User: The target is a toxin from Pseudomonadota: MGIGLAECAEAIREGRLLDQLESTNYPGQKIAVVEHNGYAFAVPYVENDEEIFLKTAFPSRKLTRKYLRN
The starting antibody Fv is: VH: EVQLQESGPGLAKPSQTLSLTCSVTGSSNIFFSWNWIRKFPGNKLEYMGYIRYDGNTYYNPSLKSQISITRDTSKNHYYLQLNSVTTEDTATYYCARLILLIGALDVWGTGTTVTVSS VL: DIVLTQSPASLPVSLGQRATISCRASKSLLYGSITALHWYQQKPGQPPKPLIYLVSNLESGVPARFSGSGSGTDFTLNIHPVEEEDAATYYCQHYHSRRLTFGGGTKLEIK

Here is the predicted structure of the unmutated complex.
Amino acid sequence: MGIGLAECAEAIREGRLLDQLESTNYPGQKIAVVEHNGYAFAVPYVENDEEIFLKTAFPSRKLTRKYLRN
Amino acid sequence: EVQLQESGPGLAKPSQTLSLTCSVTGSSNIFFSWNWIRKFPGNKLEYMGYIRYDGNTYYNPSLKSQISITRDTSKNHYYLQLNSVTTEDTATYYCARLILLIGALDVWGTGTTVTVSS
Amino acid sequence: DIVLTQSPASLPVSLGQRATISCRASKSLLYGSITALHWYQQKPGQPPKPLIYLVSNLESGVPARFSGSGSGTDFTLNIHPVEEEDAATYYCQHYHSRRLTFGGGTKLEIK
């Protein structure tokens, strides 16, 4: 199940932003890795001087193992 | 816990440059901007401007020729300069963190009062 | 630029009653699926305290007697039942494309 804008904002303000990655598939797109309920979510986004545009967030077992294992 | 604390001179004279510091502890920078807001006598709030996590700045057009916001990323300090002040700049000055995704000011400093008088 | 007009400017209310505070925007605050309208409480000698974000989401630690609602240009903060500690000035705030605007404030007084 995905997470919405409010959940992403809550994760960020609570210090649950785990990393920021470059997208290998989409130049100019970045990925915020956030923790929510024990899982890591990949949150693709694009930004400019005025706004940040989120794309659909999705849970990732790979990122959960990498950042939340142990 | 995220904490913001303003510091400044308390008193300034007309035509001087006002310099304030916002000291931040317990917060990362990404997806935030660091904002200055002032409250005038009479309880009106005025948004002054920000510096974003990537260094981009924005200033309220009403202040554009007077205001400068800078940072020292190694200290996690944010600075406000306001040039050529008048008695109308007497206010309590706050720094506040904005969550860029939703545009909300989620953490505020305690405020520092500056009186501009001869 | 968007103007936020709060009413009333002063709101006397009896303990236990309902307080209703209005924030009206000069144009719609809906951008895409997001309405960035937020509420703050400020007591004398203290900084503003976040109460509600994105119209209706209560900040952590805020009592359930506070609620927010609205859409488009009309937004409301409700307090029911009003308690003594609710005496404060309340501000709405909007953010879009670098511009941040506050309402003029509503001072809630306990009769």
Where do they meet?

Model: The toxin presents a hydrophobic patch of helix and strand around Ile12 and Ile52, flanked by Arg13 and an acidic stretch from Glu47 to Glu51. All structures and binding effects here are computed, not measured. Antibody residues are marked VH or VL and numbered sequentially along each chain; unmarked residues are the toxin's. Each variant is compared with the reference, the best design so far.

User: What does VH I30V+I99P with VL S97G do?

Model: VH Ile30 contacts Leu17 and Gln20, VH Ile99 contacts Ala9 and Arg13, and VL Ser97 hydrogen-bonds to Glu51. Predicted affinity falls. Valine keeps its partners, but proline loses Ala9 and glycine loses the hydrogen bond; either could contribute.

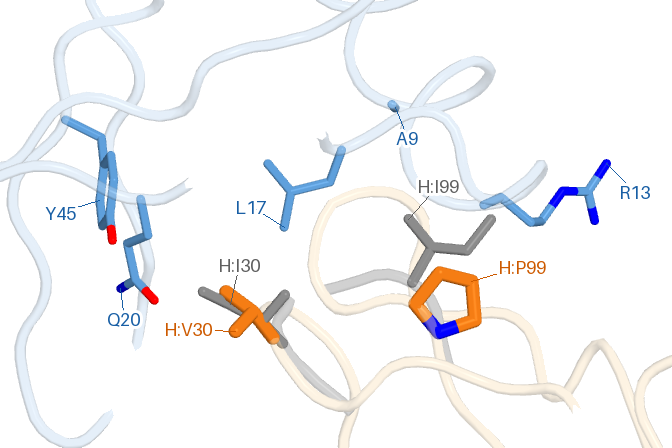
VH I30V+I99P near Ala9, Arg13, Leu17 and Gln20, with old side chains gray, new ones orange and toxin residues blue. Here and below, any dashes link polar atoms that lie close in one sampled model; only those that persist from model to model count as bonds in the text.

User: And VH F31M?

Model: VH Phe31, in CDR-H1, lies against Ile12, Leu17, Ala32, Tyr45 and Ile52. Predicted affinity hardly moves, so the reference stands. Methionine retains Ile12, Leu17 and Tyr45, apparently enough hydrophobic coverage.

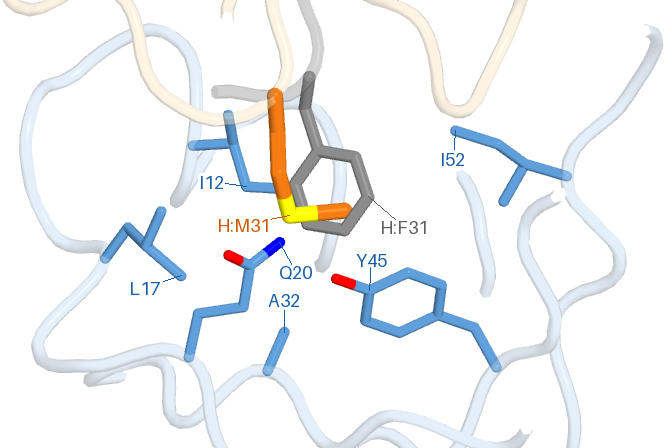
VH F31M among Ile12, Leu17, Ala32, Tyr45 and Ile52.

User: What about VH R97V+L101M, in CDR-H3?

Model: VH Arg97 hydrogen-bonds to Arg13's backbone, while VH Leu101 touches Cys8, Ile12, Ile52 and Leu54. The pair lowers predicted affinity. Valine makes no lasting contact, and methionine trades Ile52 for Leu5 and Ala9. Their effects cannot be separated.

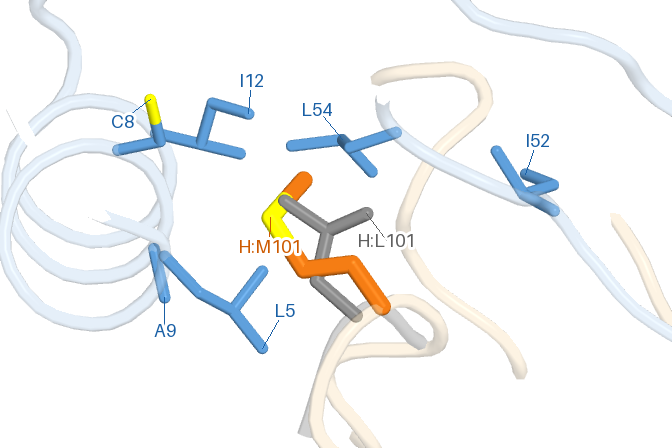
VH L101M with Leu5, Cys8, Ala9, Ile12, Ile52 and Leu54.

User: VH D106N with VL I34V?

Model: VH Asp106 rests against Arg13, and VL Ile34 against Leu5. Predicted affinity drops. Valine still reaches Leu5, but asparagine only grazes Arg13, so removing a negative charge beside that arginine may be the cost.

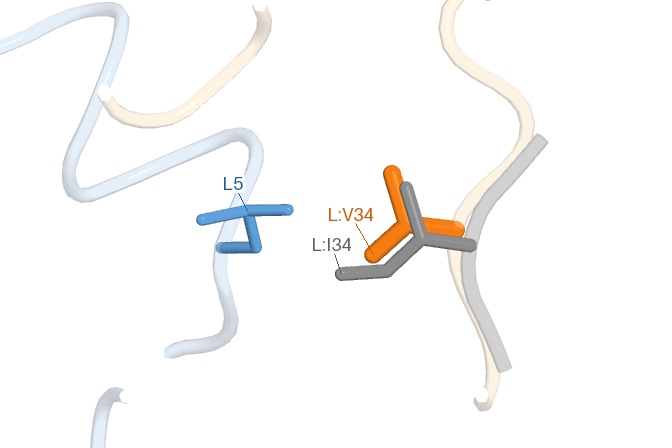
VL I34V beside Leu5.

User: How does VL I34Y+H96Q fare?

Model: VL Ile34 touches Leu5, and VL His96 brushes Glu51. Predicted affinity rises, making this the reference. Tyrosine keeps Leu5, glutamine has no stable contact, and VL Tyr31 gains a hydrogen bond to Glu51. The light-chain loops may settle better, though neither mutation is isolated.

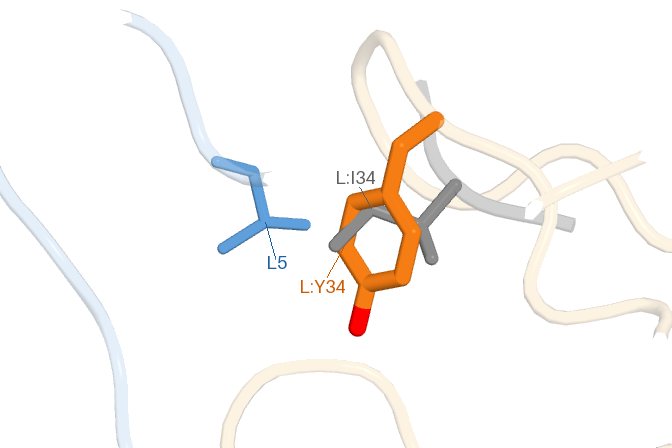
VL I34Y beside Leu5.

User: And VH F31M+I102L?

Model: VH Phe31 has its five original partners, and VH Ile102 covers Leu5 and Ala9. Here predicted affinity falls. Methionine loses Leu17 and Ala32, and leucine loses Leu5. Since F31M alone is neutral in the starting design, I102L or the combination is the likelier cause.

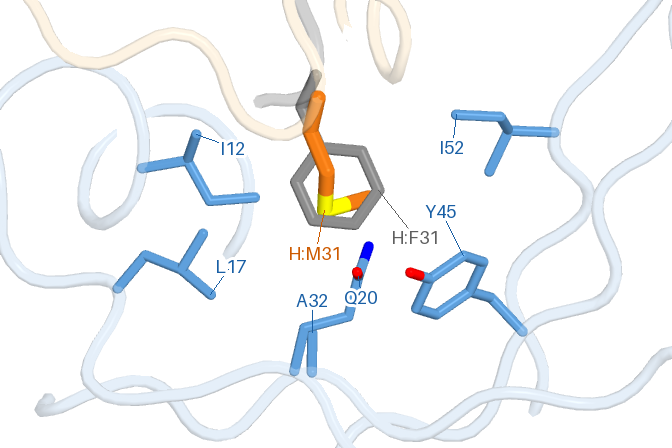
VH F31M near Ile12, Leu17, Ala32, Tyr45 and Ile52.

User: What happens with VH R97E?

Model: In this reference, VH Arg97 only skims Arg13. Predicted affinity falls sharply. Glutamate finds no steady partner despite its complementary charge, and VH Phe32 loses Arg13. The arginine may support the antibody's own loops, since its direct contact cannot explain so large a loss.

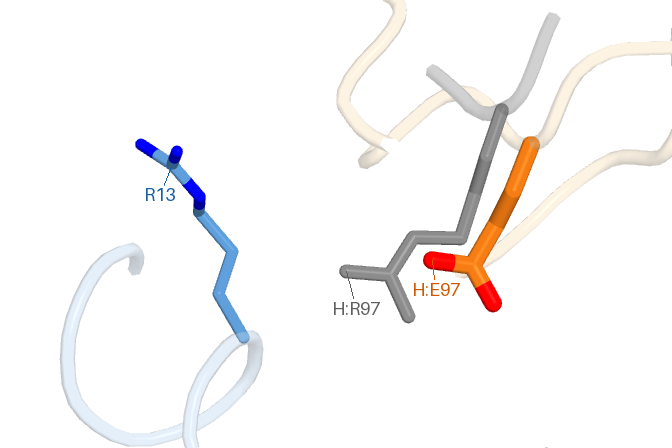
VH R97E near Arg13.

User: VH I30N+L101F+A104M?

Model: VH Ile30 meets Leu17 and Gln20, VH Leu101 sits on the hydrophobic patch, and VH Ala104 has no regular contact. Together they raise predicted affinity and are carried forward. Asparagine hydrogen-bonds to Gln20, phenylalanine covers Cys8, Ala9, Ile12 and Leu54, and methionine grazes Arg13, which now forms a salt bridge with VH Asp106. Polar pairing and fuller packing may both help.

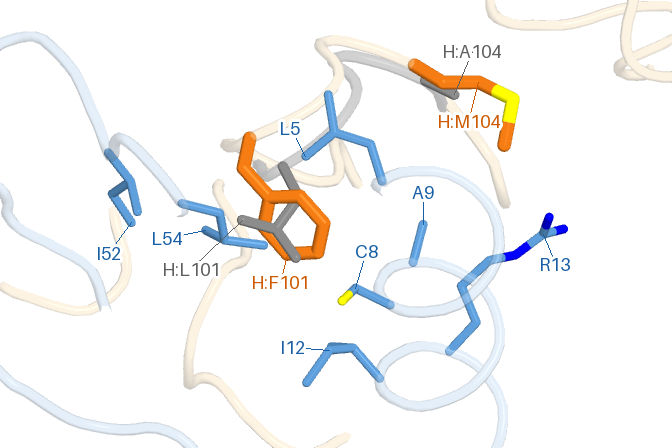
VH L101F+A104M with Cys8, Ala9, Ile12, Arg13 and Leu54.

User: What about VH Y53S, in CDR-H2?

Model: VH Tyr53 hydrogen-bonds to Glu47 and leans on Ile52. Predicted affinity goes up, and this becomes the reference. Serine makes no lasting contact, but Glu47 gains a hydrogen bond from VH Asn30 and a salt bridge with VH Arg52. Removing the ring probably gives these neighbors room.

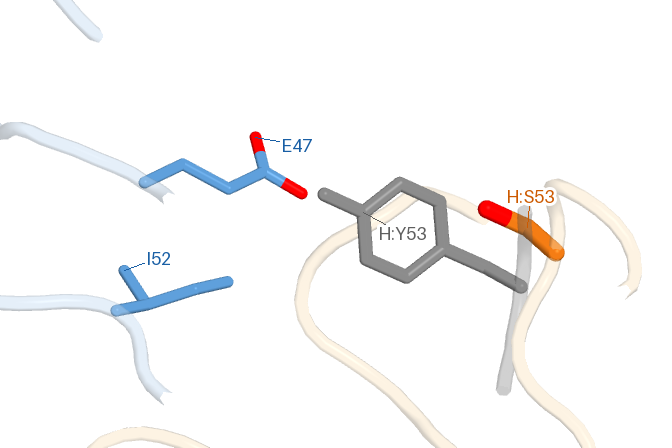
VH Y53S near Glu47 and Ile52.

User: And VH N29D+N30I+F101L?

Model: VH Asn29 touches Leu17, VH Asn30 hydrogen-bonds to Gln20 and Glu47, and VH Phe101 spans Cys8, Ala9, Ile12, Ile52 and Leu54. The fall in predicted affinity is large. Aspartate scarcely reaches Leu17, isoleucine cannot make those hydrogen bonds, and leucine loses Ala9. These losses plausibly add up.

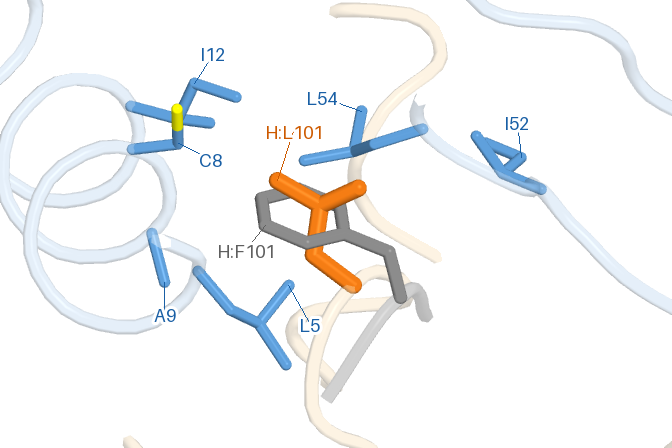
VH F101L with Cys8, Ala9, Ile12, Ile52 and Leu54.

User: VH R52M?

Model: VH Arg52 forms a salt bridge with Glu47 and hydrogen-bonds to the backbone of Asn48 and Asp49. Predicted affinity plunges. Methionine merely brushes Asp49; it lacks the charge and hydrogen-bond donors this acidic stretch appears to need.

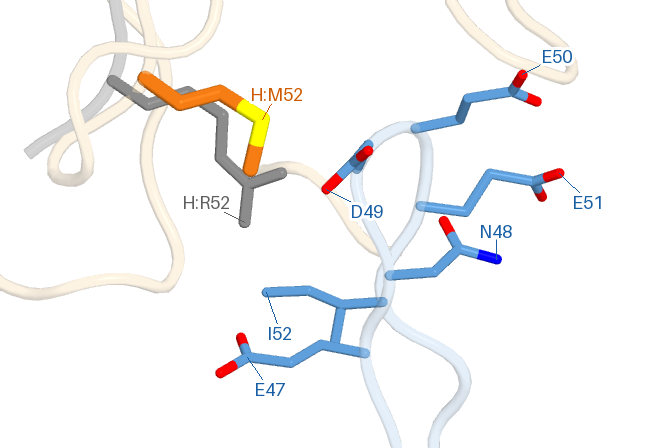
VH R52M beside Glu47, Asn48 and Asp49.

User: How about VL Y31T+Y34R, in CDR-L1?

Model: VL Tyr31 hydrogen-bonds to Glu51 and touches Phe53, while VL Tyr34 contacts Leu5. Predicted affinity holds about level, and the reference stays. Threonine loses both partners, whereas arginine keeps Leu5 and adds a salt bridge to Glu51, perhaps just exchanging one polar contact for another.

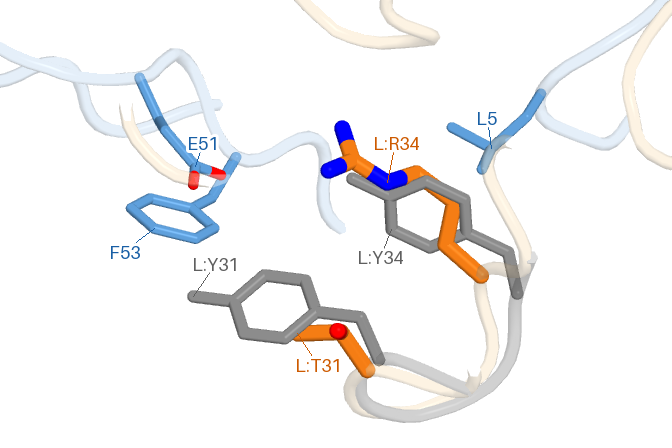
VL Y31T+Y34R with Leu5, Glu51 and Phe53.

User: VH N30I+N56Y with VL R98H?

Model: VH Asn30 hydrogen-bonds to Gln20 and Glu47, VH Asn56 grazes Asp49, and VL Arg98 forms a salt bridge with Glu50. This variant lowers predicted affinity. Isoleucine, tyrosine and histidine lie against Tyr45, Asp49 and Glu50 respectively, but those polar bonds vanish, as does VH Arg52's bridge to Glu47. Packing seems a poor substitute here.

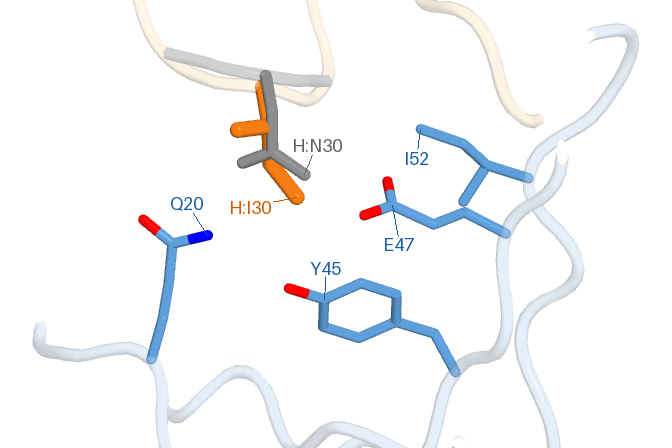
VH N30I near Gln20, Tyr45 and Glu47.

User: What does VL Y34W do?

Model: VL Tyr34 rests on Leu5. With tryptophan, predicted affinity falls. The larger ring still touches Leu5, so the contacts do not explain the loss.

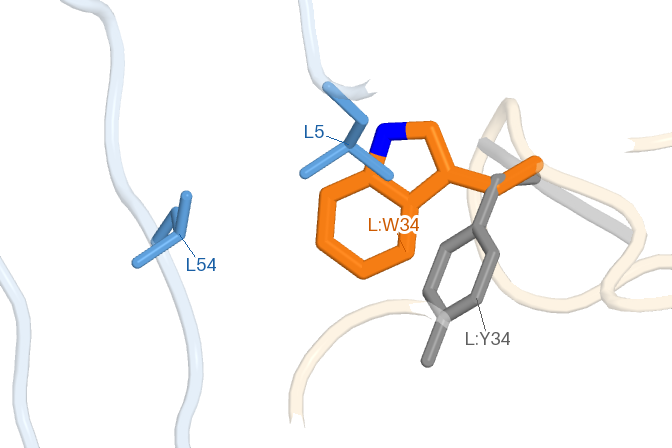
VL Y34W near Leu5 and Leu54.

User: And VL R98P?

Model: VL Arg98, in CDR-L3, pairs with Glu50. Predicted affinity declines. Proline makes no steady contact, and VL Ser97 shifts its hydrogen bond from Glu51 to Glu50's backbone. Both the lost charge and an altered loop could matter.

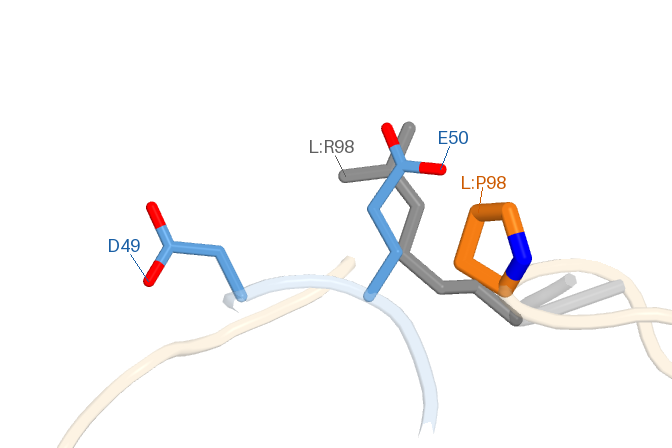
VL R98P near Asp49 and Glu50.

User: VL Y31Q?

Model: VL Tyr31 contacts Glu51 and Phe53. Predicted affinity is essentially unchanged, and the reference remains. Glutamine holds neither partner, suggesting that these contacts contribute little.

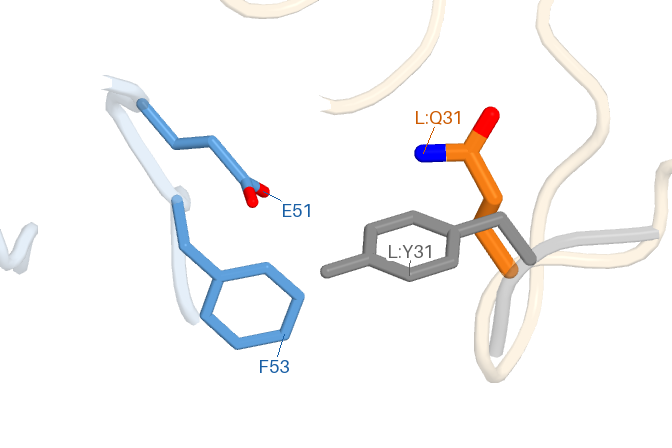
VL Y31Q near Glu51 and Phe53.

User: Which design is best overall?

Model: The one carrying VH I30N+Y53S+L101F+A104M and VL I34Y+H96Q, with predicted affinity far above the start and a confidently modelled interface: VH: EVQLQESGPGLAKPSQTLSLTCSVTGSSNNFFSWNWIRKFPGNKLEYMGYIRSDGNTYYNPSLKSQISITRDTSKNHYYLQLNSVTTEDTATYYCARLILFIGMLDVWGTGTTVTVSS VL: DIVLTQSPASLPVSLGQRATISCRASKSLLYGSYTALHWYQQKPGQPPKPLIYLVSNLESGVPARFSGSGSGTDFTLNIHPVEEEDAATYYCQHYQSRRLTFGGGTKLEIK

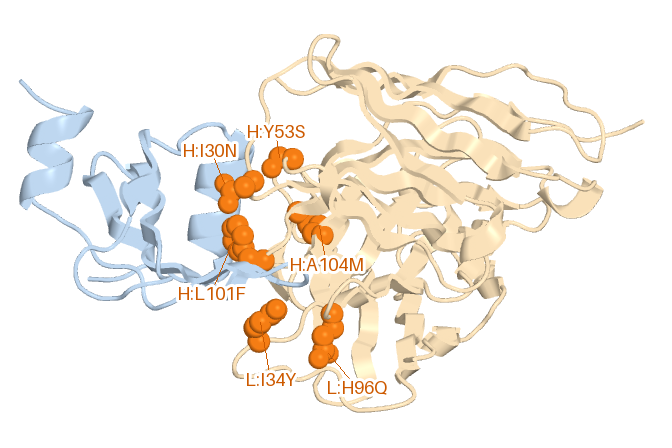
The final complex, with the toxin pale blue, the antibody pale orange and side chains changed from the start as orange spheres.

User: What does this target want from a binder?

Model: The predictions favor hydrophobic side chains over the patch around Ile12 and Ile52: phenylalanine or methionine at VH 31, with VH Ile99, Phe101 and Ile102 alongside. At the acidic edge they favor positive charges and hydrogen-bond donors, most clearly VH Arg52, then VL Arg98 and probably VH Asn30, with a small residue at VH 53 to leave room. Arg13 is met by VH Asp106 and VL Glu59. VL 34 covers Leu5 with tyrosine or possibly arginine, while VL 31 tolerates change. Support for VH Asn30, Phe101 and Asp106 comes only from combined mutations.

The predictions argue against replacing the acidic edge's polar partners with hydrophobic residues, against tryptophan at VL 34, and against glutamate at VH 97, however attractive it looks beside Arg13.